Scientist: What surface does this minibinder cover on ZapA, the cell division protein from Bacillota?

The target sequence is: MGGYRTMNTINRVRITINGVHYTISTSEPEEYVLGLAQELDEQIKGILEKNPSISFNDVMVLCAINYIDAYKRSEENADRMRTQISEYLEDAAKARIELDEVKRENAHLRRQLDGQEMKGQTKLDVK

The 65-residue starting binder is: SSIDIDGMSAEQFGIAFLLFALINKNPEEAAEALLEALLEADSDDEEEIMKAMKKVMKKFEKEDS

The predicted pose of the binder on its target:
């Protein structure tokens, strides 16, 4: 297997939204497309339950507004998460620097103590 | 990505278009364009609504290359 298959594989996914069947040709995974279809179907059902005599055009307007809102909220959430991750990474970097400094000082102090013990042992041997 | 739209009603096409936009990860631009088209079209004229939505879909199919 010297190479990989191209990623242009097309899936034909069958979905049902508001009682109507659709077939989608896409390179996206079937499970992903089914999940999106289910979400849209649930949204349409919710609108119809609250507004039984609503026109379909208005249903589509409400769906479009809802997706615009969901996108903007998701972008705001992603920005907050990026900031929080950056703060965590900065804190981890500071902790690593402090740990390295302590390790170096510990190693330095151990060498000083070992040298003093060797020096003292040498003095005892001379005497 | 593509959807067979032949023989669809305006309702079916609108649903298919939103799903197409979600699959292609252009939901904010597609939703705004669809909203504009639906608000400009007379809500009682199915042919006008279909024409507006087909125009928007062609725009995003060109970008899907």
């Amino acid at each position: 297997m010297g190479g990989y298959r191209t990623m242009n594989t097309i899936n034909r996914v069958r979905i049902t939204i508001n009682g109507v069947h659709y077939t989608i040709s896409t390179s996206e995974p079937e499970e992903y497309v089914l999940g999106l279809a289910q979400e849209l179907d649930e949204q349409i059902k919710g609108i119809l339950e609250k507004n039984p005599s609503i026109s379909f055009n208005d249903v589509m307007v409400l769906c479009a507004i809802n997706y615009i809102d969901a996108y903007k909220r998701s972008e705001e959430n992603a920005d907050r998460m990026r900031t929080q991750i950056s703060e965590y990474l900065e804190d981890a970097a500071k902790a690593r620097i402090e740990l390295d400094e302590v390790k170096r000082e510990n190693a330095h102090l151990r060498r000083q103590l070992d040298g003093q013990e060797m020096k003292g042992q040498t003095k005892l041997d001379v005497k | 990505s593509s959807i067979d739209i032949d023989g669809m009603s305006a309702e079916q096409f609108g649903i298919a278009f939103l799903l197409f936009a979600l699959i292609n990860k252009n939901p904010e631009e597609a939703a705004e364009a669809l909203l504009e088209a639906l608000l400009e079209a007379d809500s009682d004229d199915e042919e006008e609504i279909m024409k507006a939505m087909k125009k928007v879909m062609k725009k995003f199919e060109k970008e899907d290359s």

Colleague: A largely hydrophobic surface formed by helices and neighbouring strands. All structures and binding outcomes here are computed, not measured. Each candidate is compared with the parent, the best design so far.

Scientist: Suppose we introduce S2→V in a binder loop, E11→A in helix 1 and E32→I in helix 2. What happens to binding?

Colleague: The starting design has no reliable placement on the target, so its contacts are unknown. Predicted binding decreases. The candidate cannot be placed either, and no single substitution can be blamed.

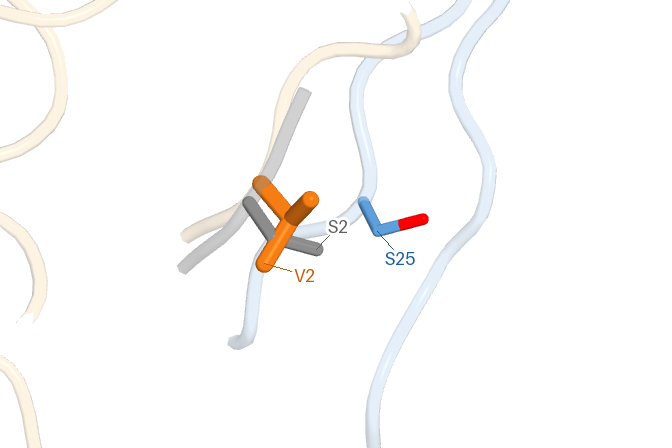
S2→V near target S25, with the old side chain gray, the new one orange and target residues blue. Only one of the repeated predictions is pictured each time, with dashes for its possible hydrogen bonds; the text goes by what most predictions agree on, which may be fewer bonds.

Scientist: Is binding better after E11→W alone, or not?

Colleague: It's predicted to be worse. A large aromatic replaces an acid, but without a settled pose, contacts cannot explain the loss.

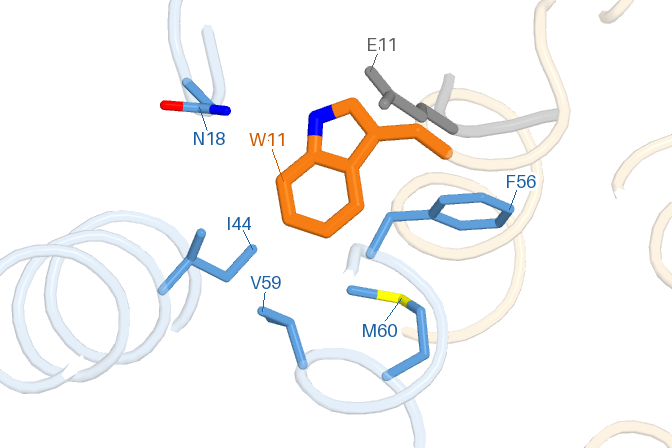
E11→W with target N18, I44, F56, V59 and M60.

Scientist: What's the verdict on L35→F, in helix 2?

Colleague: Unfavourable, with weaker predicted binding. The rigid ring may fit less well than leucine, though the placement remains uncertain.

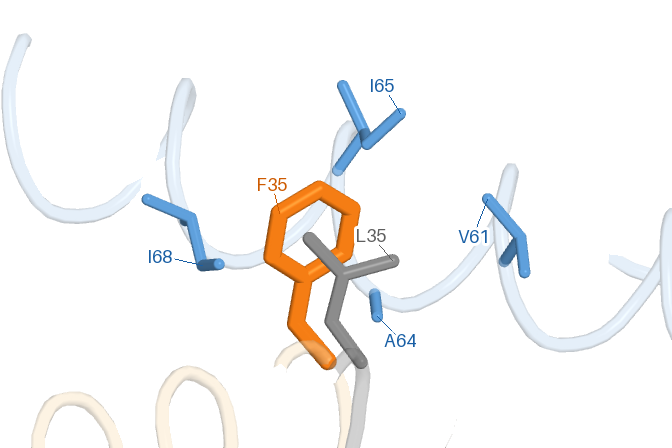
L35→F with target V61, A64, I65 and I68.

Scientist: Is binding gained or reduced with K25→Y, in a loop?

Colleague: Neither; it's predicted to be about the same. There is still no dependable pose, and the parent stays.

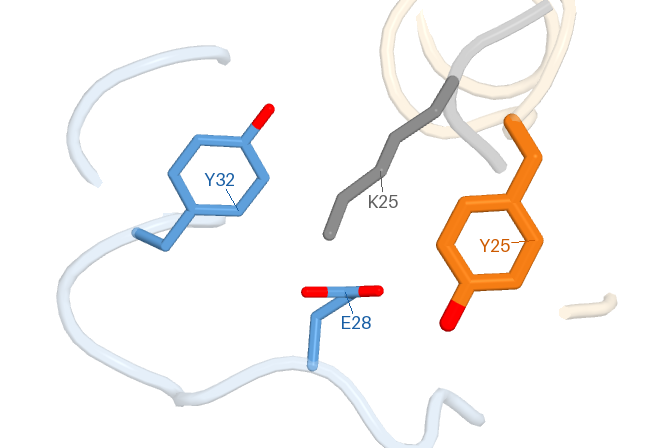
K25→Y with target E28 and Y32.

Scientist: Would L22→T, in helix 1, help or hurt the interaction?

Colleague: Hurt, by prediction. Threonine is less hydrophobic and less suited to helices, which may matter, but there are no trustworthy contacts to check.

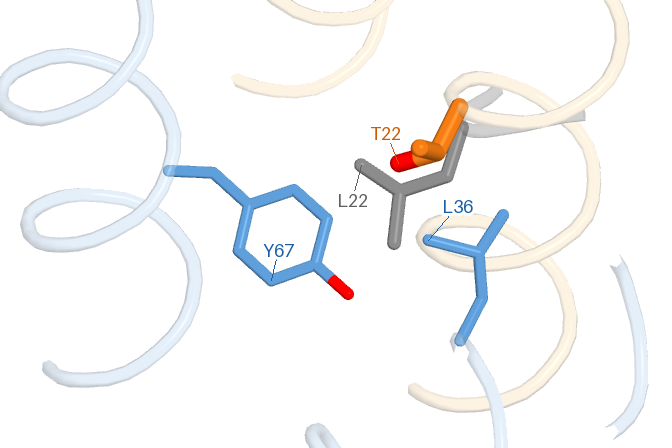
L22→T with target L36 and Y67.

Scientist: Does E11→Q leave binding unchanged?

Colleague: No, computed binding goes down, with the pose still unresolved. Every candidate lacking this glutamate has fared worse, even with similarly sized glutamine, so its charge may be useful.

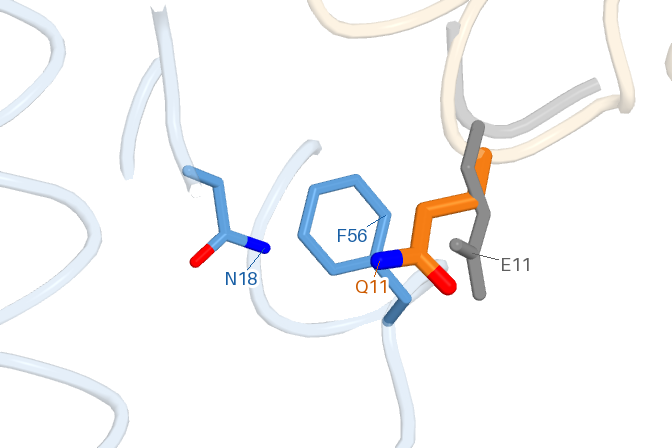
E11→Q with target N18 and F56.

Scientist: What happens to binding with E28→R, in the binder's helix 2?

Colleague: Predicted binding increases, and this becomes the parent. The binder now has a well-defined pose, with R28 against target Y71, K72 and E75. It forms a salt bridge to E75, although the positive K72 is close. Removing an acid near E75 plausibly relieves repulsion.

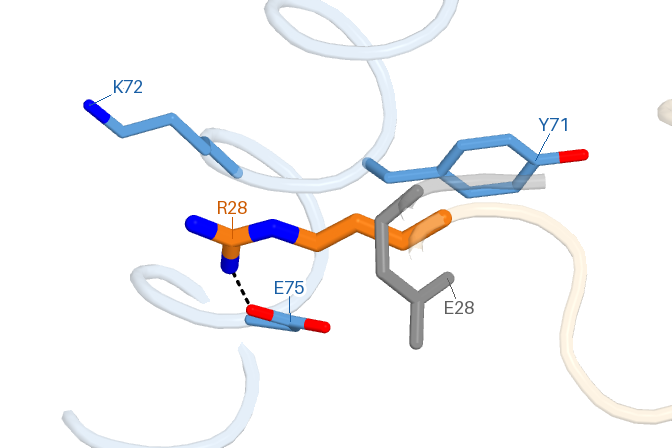
E28→R with target Y71, K72 and E75.

Scientist: Binder A31, in helix 2, touches target Y67 and I68. Is binding better after A31→L?

Colleague: Better, yes, in the prediction, and it carries forward. Leucine keeps those contacts and reaches target Y71, probably filling hydrophobic space that alanine leaves empty. Elsewhere, binder L18 loses target Y67, and binder L22 loses target L36.

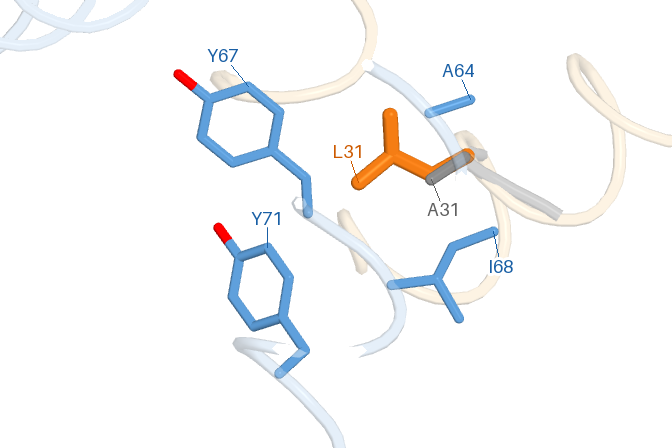
A31→L with target A64, Y67, I68 and Y71.

Scientist: In helix 1, binder L18 meets target L40, M60 and C63. In helix 2, L35 meets target V61, A64, I65 and I68, and L38 meets M60 and V61. What's the verdict on L18→Y, L35→H and L38→W together?

Colleague: Unfavourable, with far weaker predicted binding and no reliable pose left. Bulkier or more polar groups probably disrupt this hydrophobic face, though their separate effects are unknown.

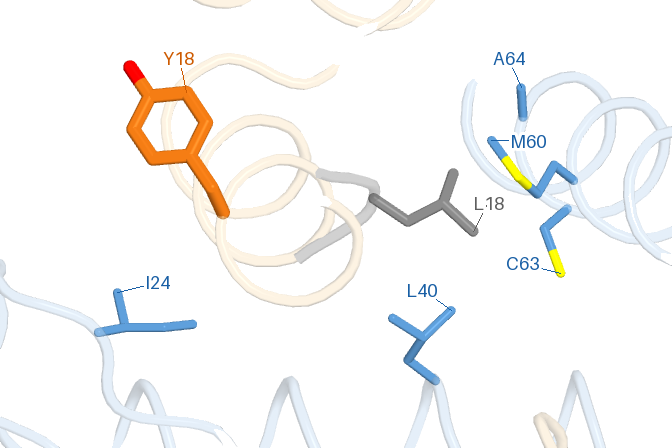
L18→Y, laid onto the parent's pose, with target I24, L40, M60, C63 and A64.

Scientist: Binder I49, in helix 3, rests against target N57. Is binding gained or reduced with I49→M?

Colleague: Gained, as modelled, giving a new parent. Methionine also touches N57, while binder L18 picks up target A64. Its flexibility may let the helices settle differently, but the local contacts don't explain the gain.

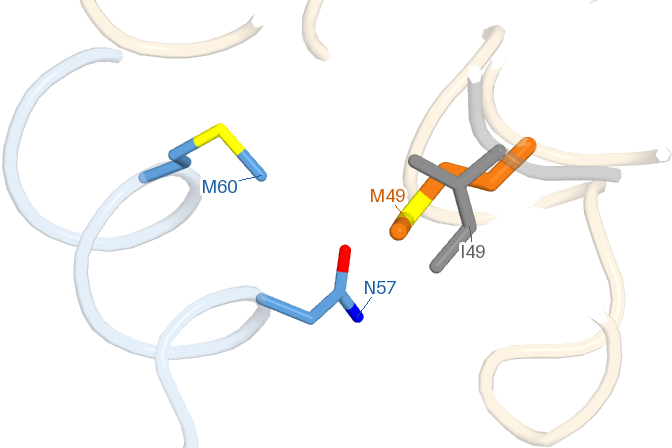
I49→M with target N57 and M60.

Scientist: Binder L18 now touches target L40, M60, C63 and A64. Binder I23, also in helix 1, grazes target I24, T26, E28, V33 and L36, and binder L31 meets Y67, I68 and Y71. Would L18→P, I23→M and L31→Y help or hurt?

Colleague: Hurt, and the predicted loss is large. The binder can no longer be placed with confidence. Proline may break helix 1 and tyrosine may crowd its neighbours, but no substitution is isolated.

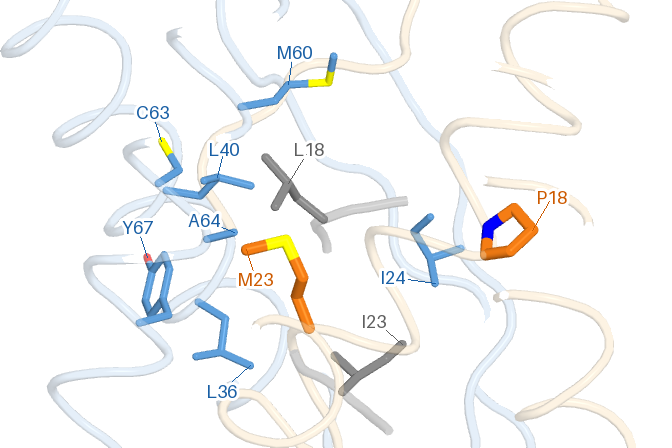
L18→P and I23→M, laid onto the parent's pose, with target residues including I24, L36, L40 and M60.

Scientist: Binder G14, in helix 1, just brushes target M60. Neighbouring F13 and helix 2's L34 make no consistent target contact. Do F13→Q, G14→M and L34→F leave binding unchanged?

Colleague: No, predicted binding goes up, and all three enter the parent. M14 lies against target F56 and M60, F34 meets target M60 and A64, and Q13 has no steady partner. Binder I3 gains target Y22 and binder I15 gains M60, while L18 loses target A64 and L19 loses target L36. Fuller hydrophobic cover around M60 is a likely reason, but the credit belongs to the set.

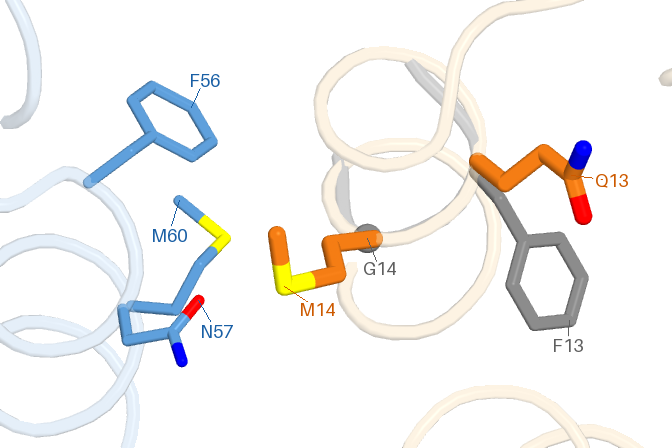
G14→M and F13→Q with target F56, N57 and M60.

Scientist: Binder R28 still touches target Y71 and K72 and pairs with E75. What happens if we introduce R28→Q?

Colleague: Predicted binding stays about level, and the parent keeps arginine. Glutamine only skims those residues and forms no salt bridge. That suggests the earlier gain owes more to removing glutamate than to making the bridge.

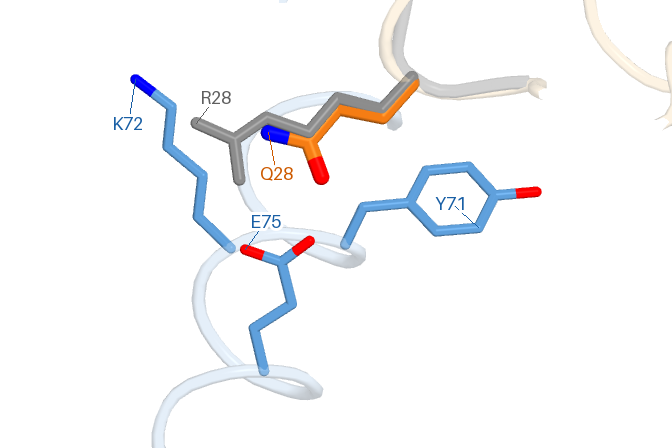
R28→Q with target Y71, K72 and E75.

Scientist: Binder M8, in a loop, touches target Y22. Binder E32 touches target I68, and L35 meets target V61, A64, I65 and I68. Is binding better after M8→F, E32→R and L35→F?

Colleague: No, it's predicted to be worse. F8 adds target V20, but R32 only grazes I68 and F35 loses V61. Binder R28's charge is also no longer close to target K72's. L35→F is a reasonable suspect, since it also hurts alone in the starting design, though the others may contribute.

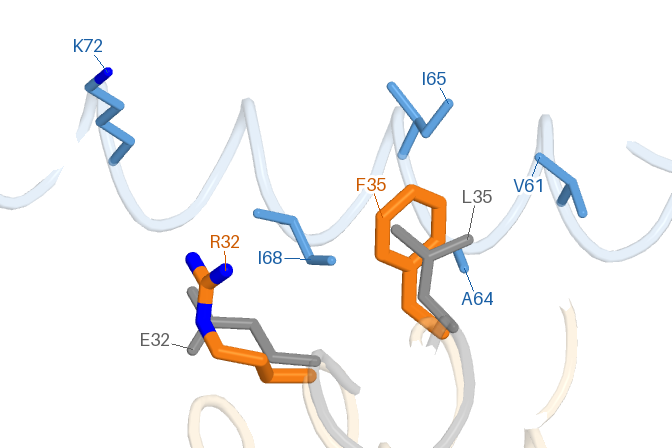
L35→F and E32→R with target V61, A64, I65, I68 and K72.

Scientist: Binder L19, in helix 1, touches target I24. What's the verdict on L19→I?

Colleague: Neutral. Predicted binding is about the same, so leucine stays. Isoleucine reaches target I15, I17, L36 and L40 as well as I24. Elsewhere, binder F34 loses target M60, and the charges of binder R28 and target K72 separate. Gains and losses may cancel.

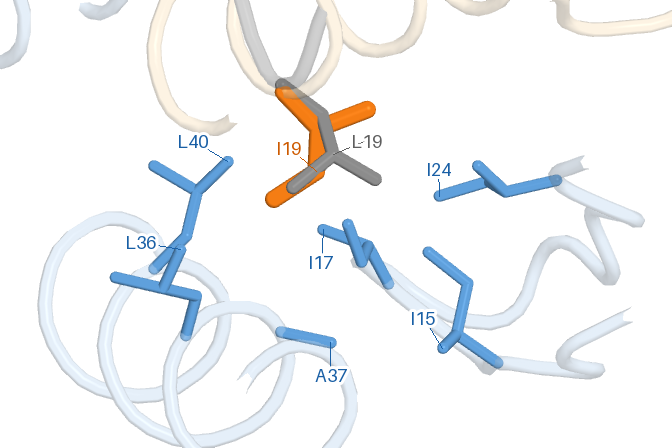
L19→I with target I15, I17, I24, L36, A37 and L40.

Scientist: Binder E48, in helix 3, has no lasting target contact. Is binding gained or reduced with E48→A?

Colleague: Neither; the prediction is essentially unchanged, and the parent stands. Alanine also lacks a steady partner, which probably explains the tolerance, although binder R28 no longer nestles against target E75.

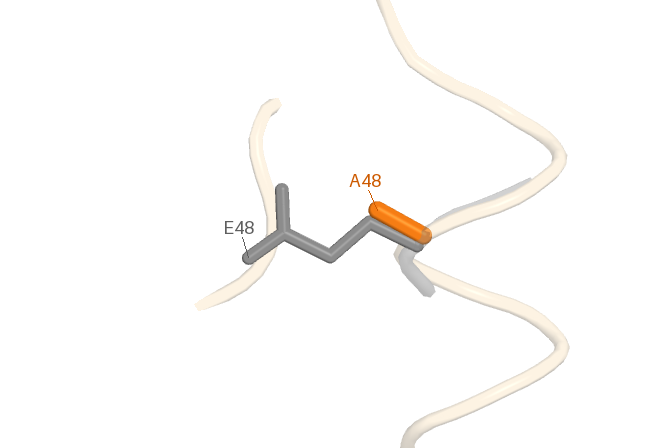
E48→A, with no target residue close enough to draw.

Scientist: Which design is best overall?

Colleague: The one carrying F13→Q, G14→M, E28→R, A31→L, L34→F and I49→M. It is predicted to bind far better than the start, with a confidently modelled interface.

Its sequence is: SSIDIDGMSAEQQMIAFLLFALINKNPREALEAFLEALLEADSDDEEEMMKAMKKVMKKFEKEDS

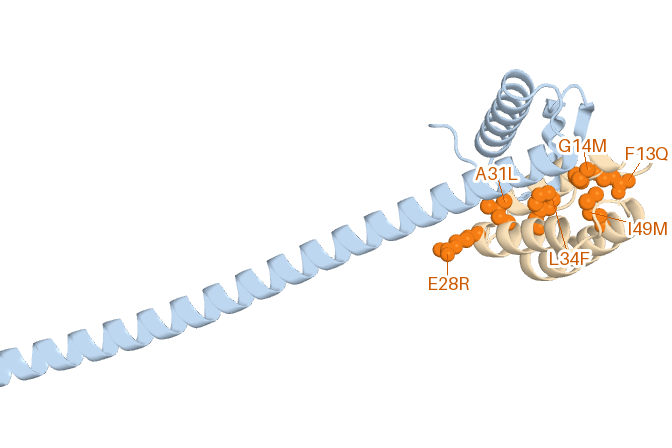
The whole final complex, with the target pale blue, the binder pale orange and side chains that differ from the start as orange spheres.

Scientist: So what does this target want from a binder?

Colleague: The predictions favour a broad hydrophobic face. In binder helix 1, M14, I15 and L18 surround target M60, reaching F56 and L40 between them. In helix 2, L31, F34, L35 and L38 cover the target helix from M60 to Y71. Binder S2 and D4 add backbone hydrogen bonds to target S25 and T23.

They favour leucine over alanine at binder position 31, methionine at 49, and M14 and F34 introduced together with Q13. Position 28 accepts arginine or glutamine, while 11 seems to prefer glutamate, judging only from the starting design.

They argue against an acid at 28, near target E75, and against threonine at 22 or phenylalanine at 35. Proline at 18 and large rings at 18, 31 or 38 also look risky, though that evidence comes only from combined substitutions.